# Minibinder design against the human SCUBE3 CUB domain

The surface this binder covers is mostly β-strand: a hydrophobic patch with an open strand edge along one side and basic side chains nearby. It belongs to the CUB domain of human signal peptide, CUB and EGF-like domain-containing protein 3 (SCUBE3). Every structure and binding outcome here comes from computation, with nothing measured.

Target sequence: CGGELGEFTGYIESPNYPGNYPAGVECIWNINPPPKRKILIVVPEIFLPSEDECGDVLVMRKNSSPSSITTYETCQTYERPIAFTARSRKLWINFKTSEANSARGFQIPYVTY

Starting binder, 66 residues: GKITFNIKEDKEDGVVKVDFEMENKKASIYFIAESKENRKEVVEDIESFKDYFGQFFYRNILKPLQ

A model of the two together, with the target as the first chain:
């Protein structure tokens, strides 16, 4: 899982979606929009384990640095559509799962504009 | 298709609620914005790219509802 995504449109998808993703994996995706384009991201829904430990986490940042600005972060299930935009030369996306529990995960589409 | 948007900005929560309708289907999208400037930019972009955003929302939110 993971990789370089298309410049104009695509999606981020947990492994096995819409089946359950495996425990103990780490996926890293990058969106590299064309110059001066913004990224519109929609999270139609996301299913993660309901535990408070925040064991399975999806993070989107402007780059891989921990000090980089976080655009989106969640370790909880949300069944209502959310959206956000980002303006950066790169959007770094990391999905890291614990050694326990799994869930259906996500398919998160984006476009650049 | 005809796309209609109703945009409601909640300045205290940093959220822009967008109610949209296309082809007799309705949904709400909650835009998360990191700043007041980002909220203004989001509203301007929705209005400027209405058809583009609308088709993207339809394809990924409204169409799957059936």
């Amino acid at each position: 899982c993971g990789g370089e995504l298309g410049e104009f449109t695509g999606y981020i998808e947990s492994p096995n979606y819409p089946g359950n993703y495996p425990a103990g994996v780490e996926c890293i995706w990058n969106i590299n929009p064309p110059p001066k384009r913004k990224i519109l991201i929609v999270v139609p829904e996301i299913f993660l384990p309901s535990e408070d430990e925040c064991g399975d986490v999806l993070v989107m940042r402007k780059n891989s640095s921990p000090s980089s600005i976080t655009t989106y972060e969640t370790c909880q299930t949300y069944e209502r559509p959310i959206a956000f935009t980002a303006r950066s030369r790169k959007l770094w996306i990391n999905f890291k799962t614990s050694e326990a529990n799994s869930a259906r995960g996500f398919q998160i589409p984006y476009v650049t504009y | 298709g005809k796309i209609t948007f109703n945009i409601k900005e909640d300045k205290e929560d940093g959220v822009v609620k967008v109610d949209f309708e296309m082809e007799n289907k309705k949904a709400s999208i909650y835009f998360i914005a990191e700043s007041k400037e980002n909220r203004k930019e989001v509203v301007e972009d929705i209005e400027s790219f209405k058809d583009y955003f609308g088709q993207f929302f339809y394809r990924n939110i409204l169409k799957p509802l059936q």

The binder's third strand pairs with target P81 and A83. Its first helix presents E41 and D45 to target K38, and its second helix covers target L40, V42 and P109 through Y113. Each round makes its swaps on the best design so far.

## Round 1: E41R and F56W

Compared with the starting design, the E41R and F56W variant ranks far lower for predicted binding. In the first helix, E41 forms salt bridges with target K38 and R87; arginine loses them and brings a like charge up to R87. In the second helix, W56 gains a hydrogen bond to target T9 but gives up the phenylalanine's contact with target L40. Charge repulsion is a plausible cause, though the swaps are not separated.

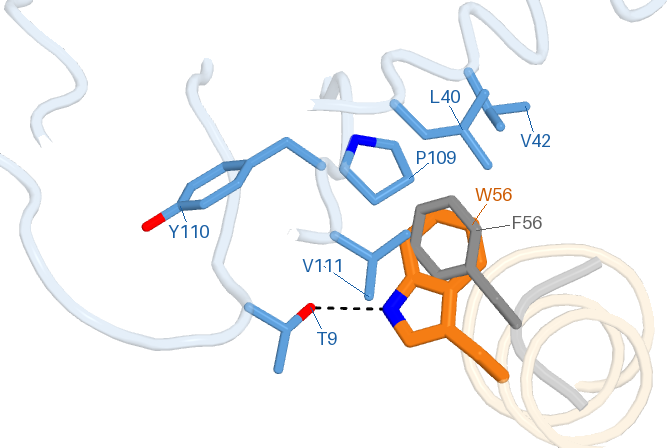
F56W near target L40, V42 and V111, with the old side chain gray, the new one orange and target residues blue. Here and below, any dashes link polar atoms that lie close in one sampled model; the discussion ignores those that don't recur across predictions.

## Round 2: A33V and Y52I

Introducing A33V and Y52I is predicted to raise binding. In the second helix, isoleucine keeps the tyrosine's contacts with target V111 and Y113 but drops its hydrogen bond to the backbone of target T112, which suggests that bond is dispensable. Loop position 33 makes no lasting target contact with either side chain. Binder E41 and I61 newly rest against target R87 and P44, respectively. Neither swap can be credited alone, and both carry forward.

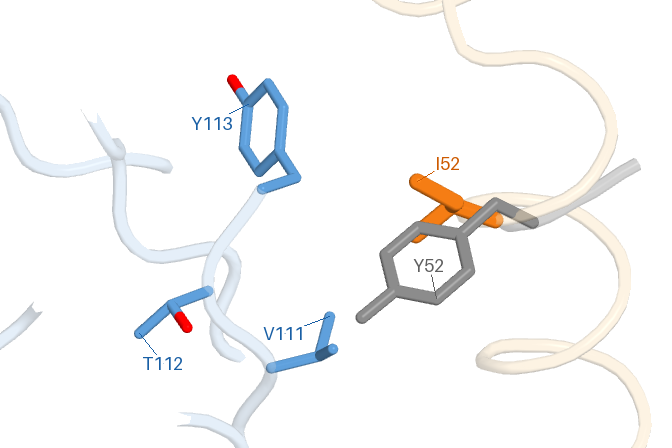
Y52I beside target V111, T112 and Y113.

## Round 3: E41R, F53Y, F56M and F57H

With E41R, F53Y, F56M and F57H, the design is expected to bind far worse. No reliable placement emerges, so the new contacts are unknown. The three second-helix phenylalanines had all gathered around target L40, a greasy site that probably suits a hydroxyl or imidazole poorly. The charge at binder position 41 is also reversed again.

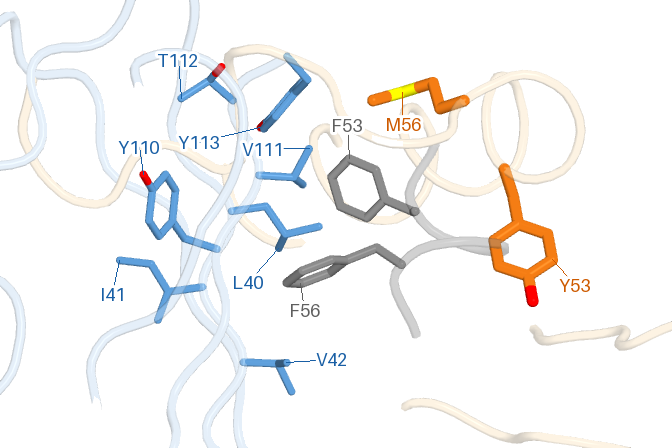
F56M and F53Y, overlaid on the earlier design's pose, near target L40, V42 and Y113.

## Round 4: I52A and I61M

When I52A and I61M modify the second helix, predicted affinity falls sharply. Alanine no longer reaches target V111 or Y113. Methionine retains target P81 but loses the isoleucine's hold on target V42 and P44. Binder E41 also loses its salt bridge to target K38. Thinner hydrophobic coverage at both ends of the patch may explain the drop.

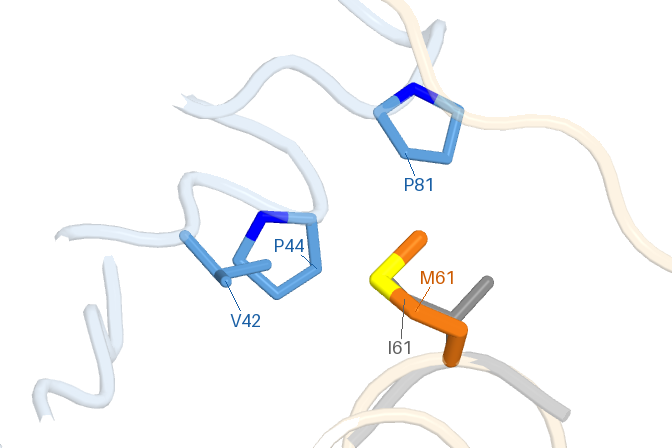
I61M beside target V42, P44 and P81.

## Round 5: E41M and I61W

The model suggests that E41M and I61W leave affinity far lower than before. The binder's position is too uncertain to read contacts from. Methionine cannot replace the glutamate's salt bridges to target K38 and R87, and tryptophan may be too bulky for the isoleucine's place among target V42, P44 and P81.

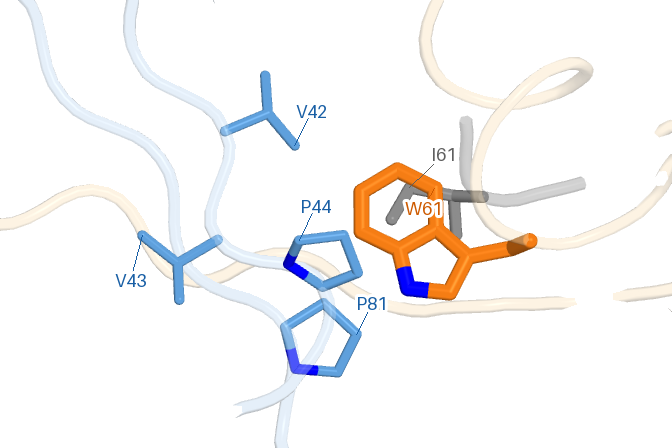
I61W near target V42, P44 and P81.

## Round 6: I29V, Y30T, F49P and F56M

Against the best design so far, the I29V, Y30T, F49P and F56M variant ranks far lower for predicted binding. It has no dependable modelled complex. The strand swaps shrink side chains that lay against target R80 through A83, and methionine replaces the ring over target L40 and V42. Proline removes the loop's aromatic contact with target Y113 and may distort the backbone leading into the second helix.

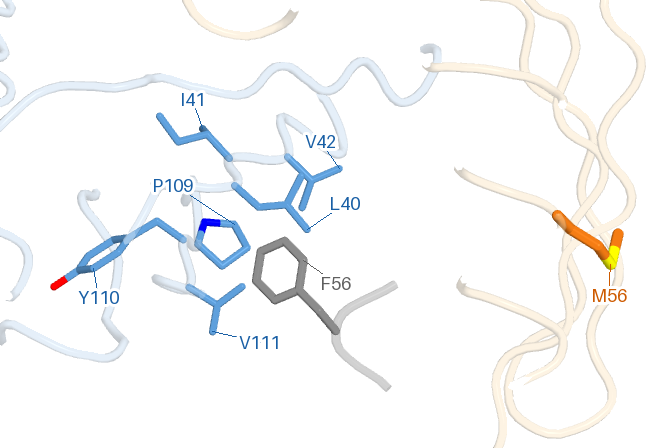
F56M, overlaid on the earlier design's pose, near target L40, V42 and V111.

## Round 7: I32M, E34G, E41P and F49R

Introducing I32M, E34G, E41P and F49R is expected to lower binding greatly. The prediction cannot settle on a bound arrangement. Previously, I32 met target Y72 and F84, E34 grazed target T70 and T71, and F49 leaned on target Y113. E41P is one suspect, since proline removes the charge facing target K38 and R87 and tends to break helices.

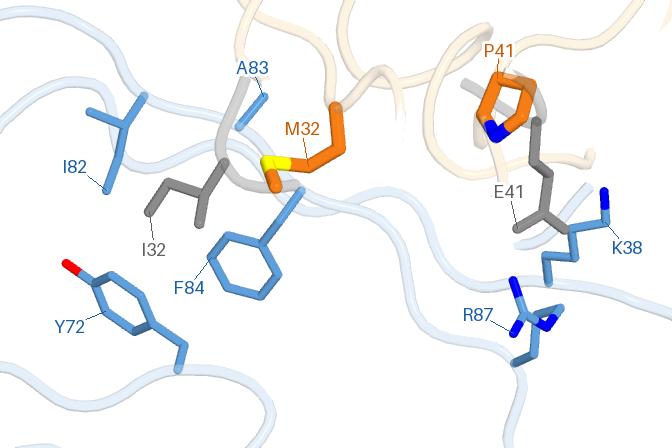
E41P and I32M, overlaid on the earlier design's pose, near target K38, Y72, F84 and R87.

## Round 8: D45G and N60M

The D45G and N60M variant is modelled to bind far worse. In the first helix, D45 supplies a salt bridge to target K38 and a hydrogen bond to target Y113; glycine offers neither and may loosen the helix. In the second helix, M60 keeps the asparagine's contact with target P109 and adds Q107. Binder E34 replaces E41 as the partner of target R87. The gains apparently do not cover the losses.

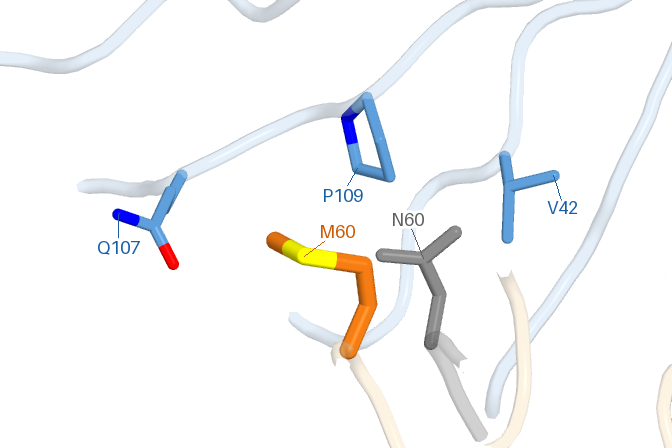
N60M beside target V42, Q107 and P109.

## Round 9: F53M and N60R

Once F53M and N60R enter the second helix, computed affinity drops steeply. Methionine meets target V111 instead of bridging target L40 and Y113 as the ring did. Arginine leaves target P109 to hydrogen-bond with Q107. The salt bridge from binder E41 to target K38 also disappears. A new polar bond at the rim seems a poor trade for these contacts.

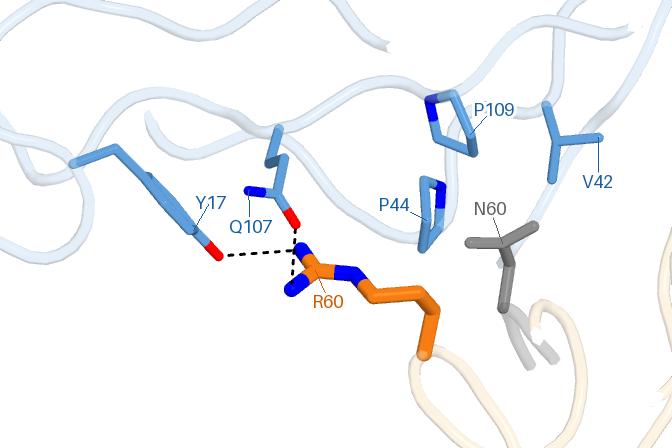
N60R near target V42, Q107 and P109.

## Round 10: Y30E, F31W, I32V and I52W

The model puts affinity far lower with Y30E, F31W, I32V and I52W. The strand pairing survives, and E30 gains a salt bridge to target R80 and a hydrogen bond to target Y78. Valine, however, falls short of target Y72 and F84, which I32 reached. W31 still meets target L40 and A83, and W52 target V111 and Y113, so their bulk brings no new partners. The contacts do not clearly account for so large a loss.

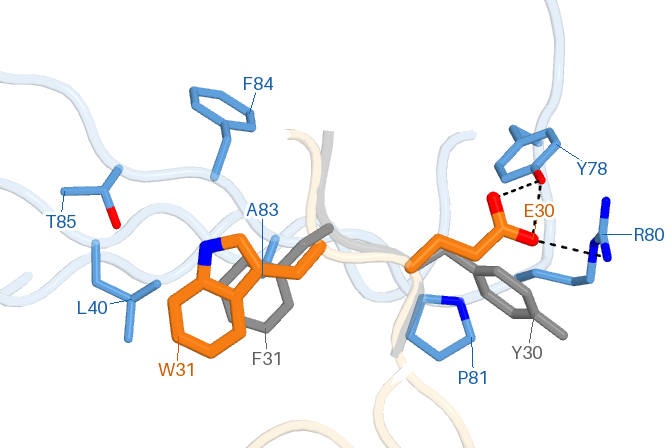
Y30E and F31W near target L40, Y78, R80 and A83.

## Round 11: I32L, E34Q, E41Q and F53L

Set beside the best design so far, the I32L, E34Q, E41Q and F53L variant ranks far lower for predicted binding. L32 preserves the contacts with target Y72 and F84, and Q34 remains peripheral. Neutral Q41 forms no salt bridges and only brushes target K38. L53 keeps target Y113 but loses L40, while binder I52 slips off target V111 and Y113. The helix swaps look the likelier causes.

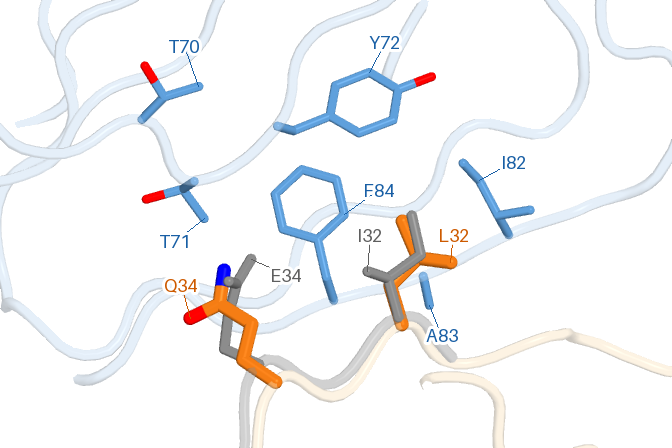
I32L and E34Q near target T70, T71, Y72 and F84.

## Round 12: S28E, I29P, Y30W and F31W

Introducing S28E, I29P, Y30W and F31W is predicted to weaken binding greatly. No trustworthy docking results. All four lie in the strand that runs along target P81 through A83. Proline fits poorly within a β-strand, and the tryptophans may crowd the pairing.

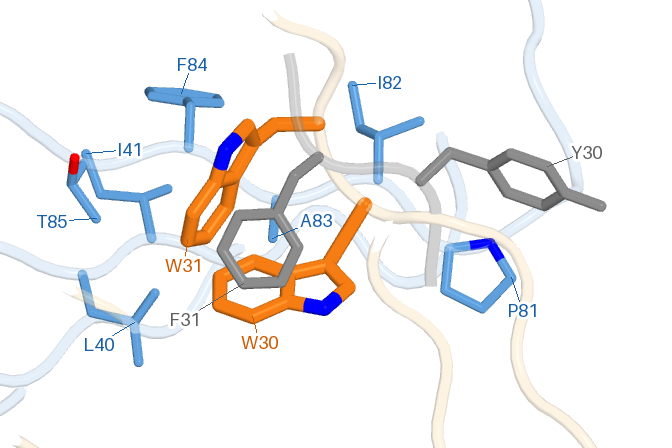
Y30W and F31W, overlaid on the earlier design's pose, near target L40, P81 and A83.

## Round 13: I32L and E34L

The I32L and E34L variant is expected to bind worse. L32 again matches isoleucine against target Y72 and F84. In the loop, L34 makes only glancing contact, now with target R87 rather than T70 and T71, and binder E41 sits less snugly against target K38 and R87. Losing an acid near basic residues may matter, but the contacts explain little.

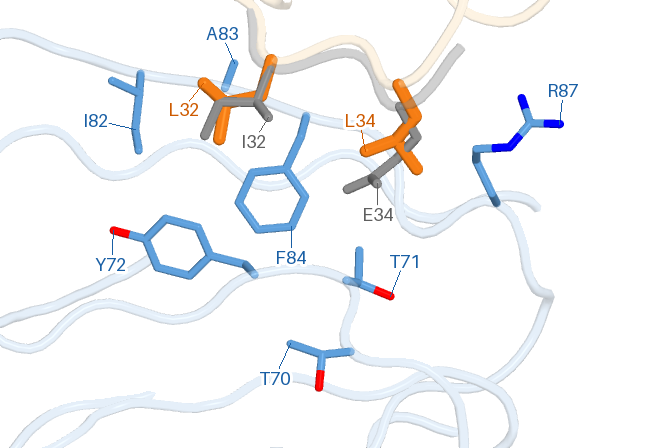
I32L and E34L near target T71, Y72, F84 and R87.

## Round 14: S28T, I29V, Y30T and F56M

With S28T, I29V, Y30T and F56M in place, predicted affinity holds about steady. T28 stays marginal, V29 loses target A83, and T30 loses target R80 while keeping its backbone hydrogen bonds. M56 covers the same target residues as phenylalanine, including L40, V42 and V111, so a ring seems optional here. Three of these swaps appeared in round 6, which points to F49P as the likely problem there. None carries forward.

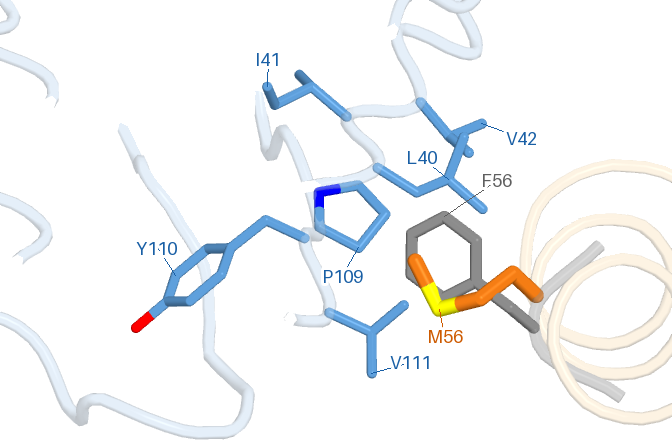
F56M beside target L40, V42, P109 and V111.

## Round 15: F49I and N60W

The model suggests that F49I and N60W leave affinity far below that of the best design so far. I49 still touches target Y113, and W60 spreads from target P109 onto Y11 and Q107. Meanwhile, binder E41 loses its salt bridge to target K38 and binder I52 loses target Y113. The larger rim residue may shift the binder, though F49I could also contribute.

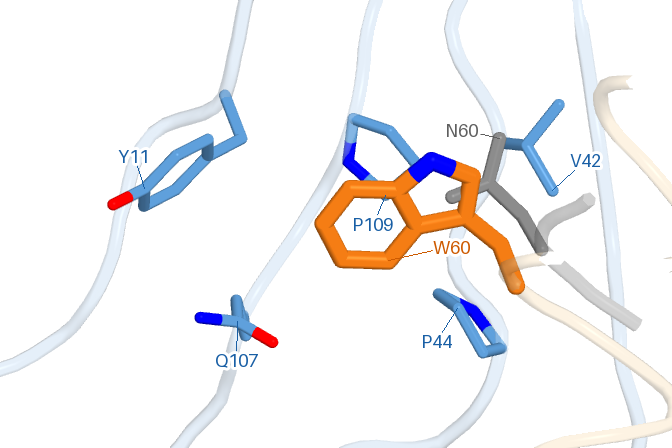
N60W near target Y11, Q107 and P109.

## Round 16: S28T, Y30T, I32L and N38H

Compared with the best design so far, the S28T, Y30T, I32L and N38H variant ranks higher for predicted binding. In the first helix, N38 only skims target T85, whereas histidine hydrogen-bonds to its side chain and backbone. L32 keeps target Y72 and trades F84 for I82. T30 preserves the strand pairing, T28 stays marginal, and binder I29 loosens from the target. The new hydrogen bonds are an appealing explanation, but N38H is never tried alone. All four swaps carry forward.

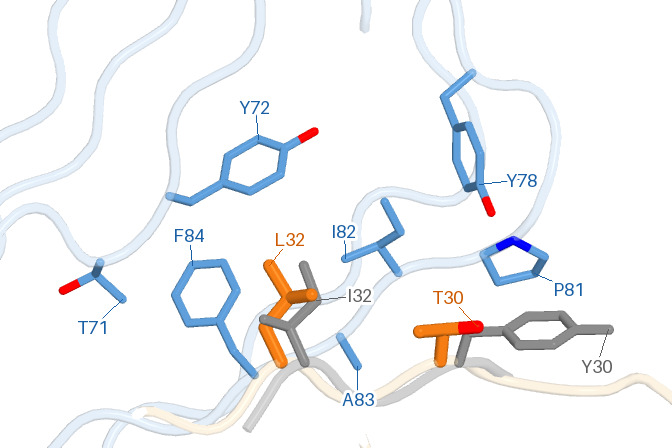
I32L and Y30T near target Y72, P81, I82 and A83.

## Round 17: T28F and I29V

Introducing T28F and I29V is predicted to lower binding. In the pairing strand, F28 only grazes target P81, as threonine did, while V29 sits closer to target P81 and A83 than isoleucine did. The contacts do not explain the decline, and neither swap is kept.

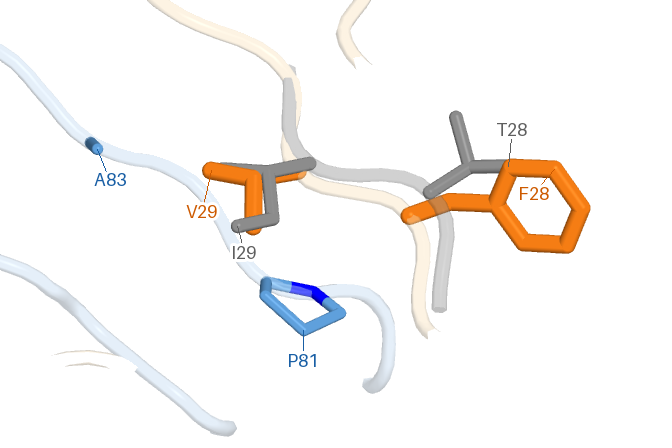
I29V and T28F beside target P81 and A83.

## The resulting design

The best design overall comes from round 16 and carries S28T, Y30T, I32L, A33V, N38H and Y52I. It is predicted to bind better than the start, with a confidently modelled interface.

Final binder: GKITFNIKEDKEDGVVKVDFEMENKKATITFLVESKEHRKEVVEDIESFKDIFGQFFYRNILKPLQ

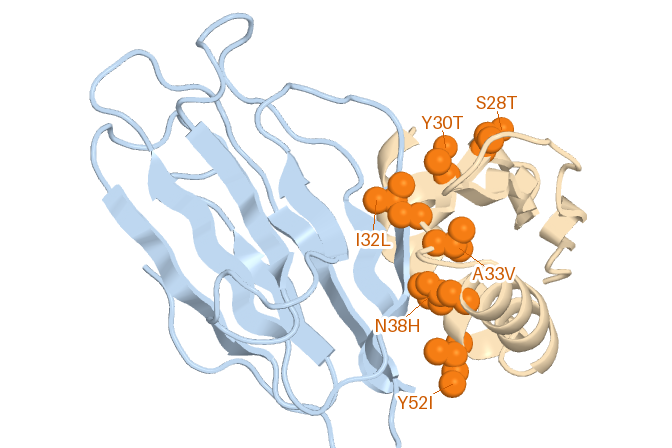
The whole final complex, with the target pale blue, the binder pale orange and side chains changed from the start as orange spheres.

## What this target wants

Because swaps come in groups, these preferences are inferences. The predictions favor a binder strand whose positions 30 and 32 pair by backbone with target P81 and A83. Threonine suffices at binder position 30, while 32 suits leucine or isoleucine against target Y72.

They also favor hydrophobic cover over target L40, V42, P109 and Y113: binder F49, F53 and F57, phenylalanine or methionine at 56, and isoleucine at 52 and 61. Acidic binder E41 and D45 complement target K38, with E41 also reaching target R87, and binder H38 offers hydrogen bonds to target T85.

The predictions disfavor removing either helix acid, enlarging binder N60, placing tryptophan at binder positions 31, 52, 56 or 61, and introducing proline into the pairing strand, the first helix or the loop at 49.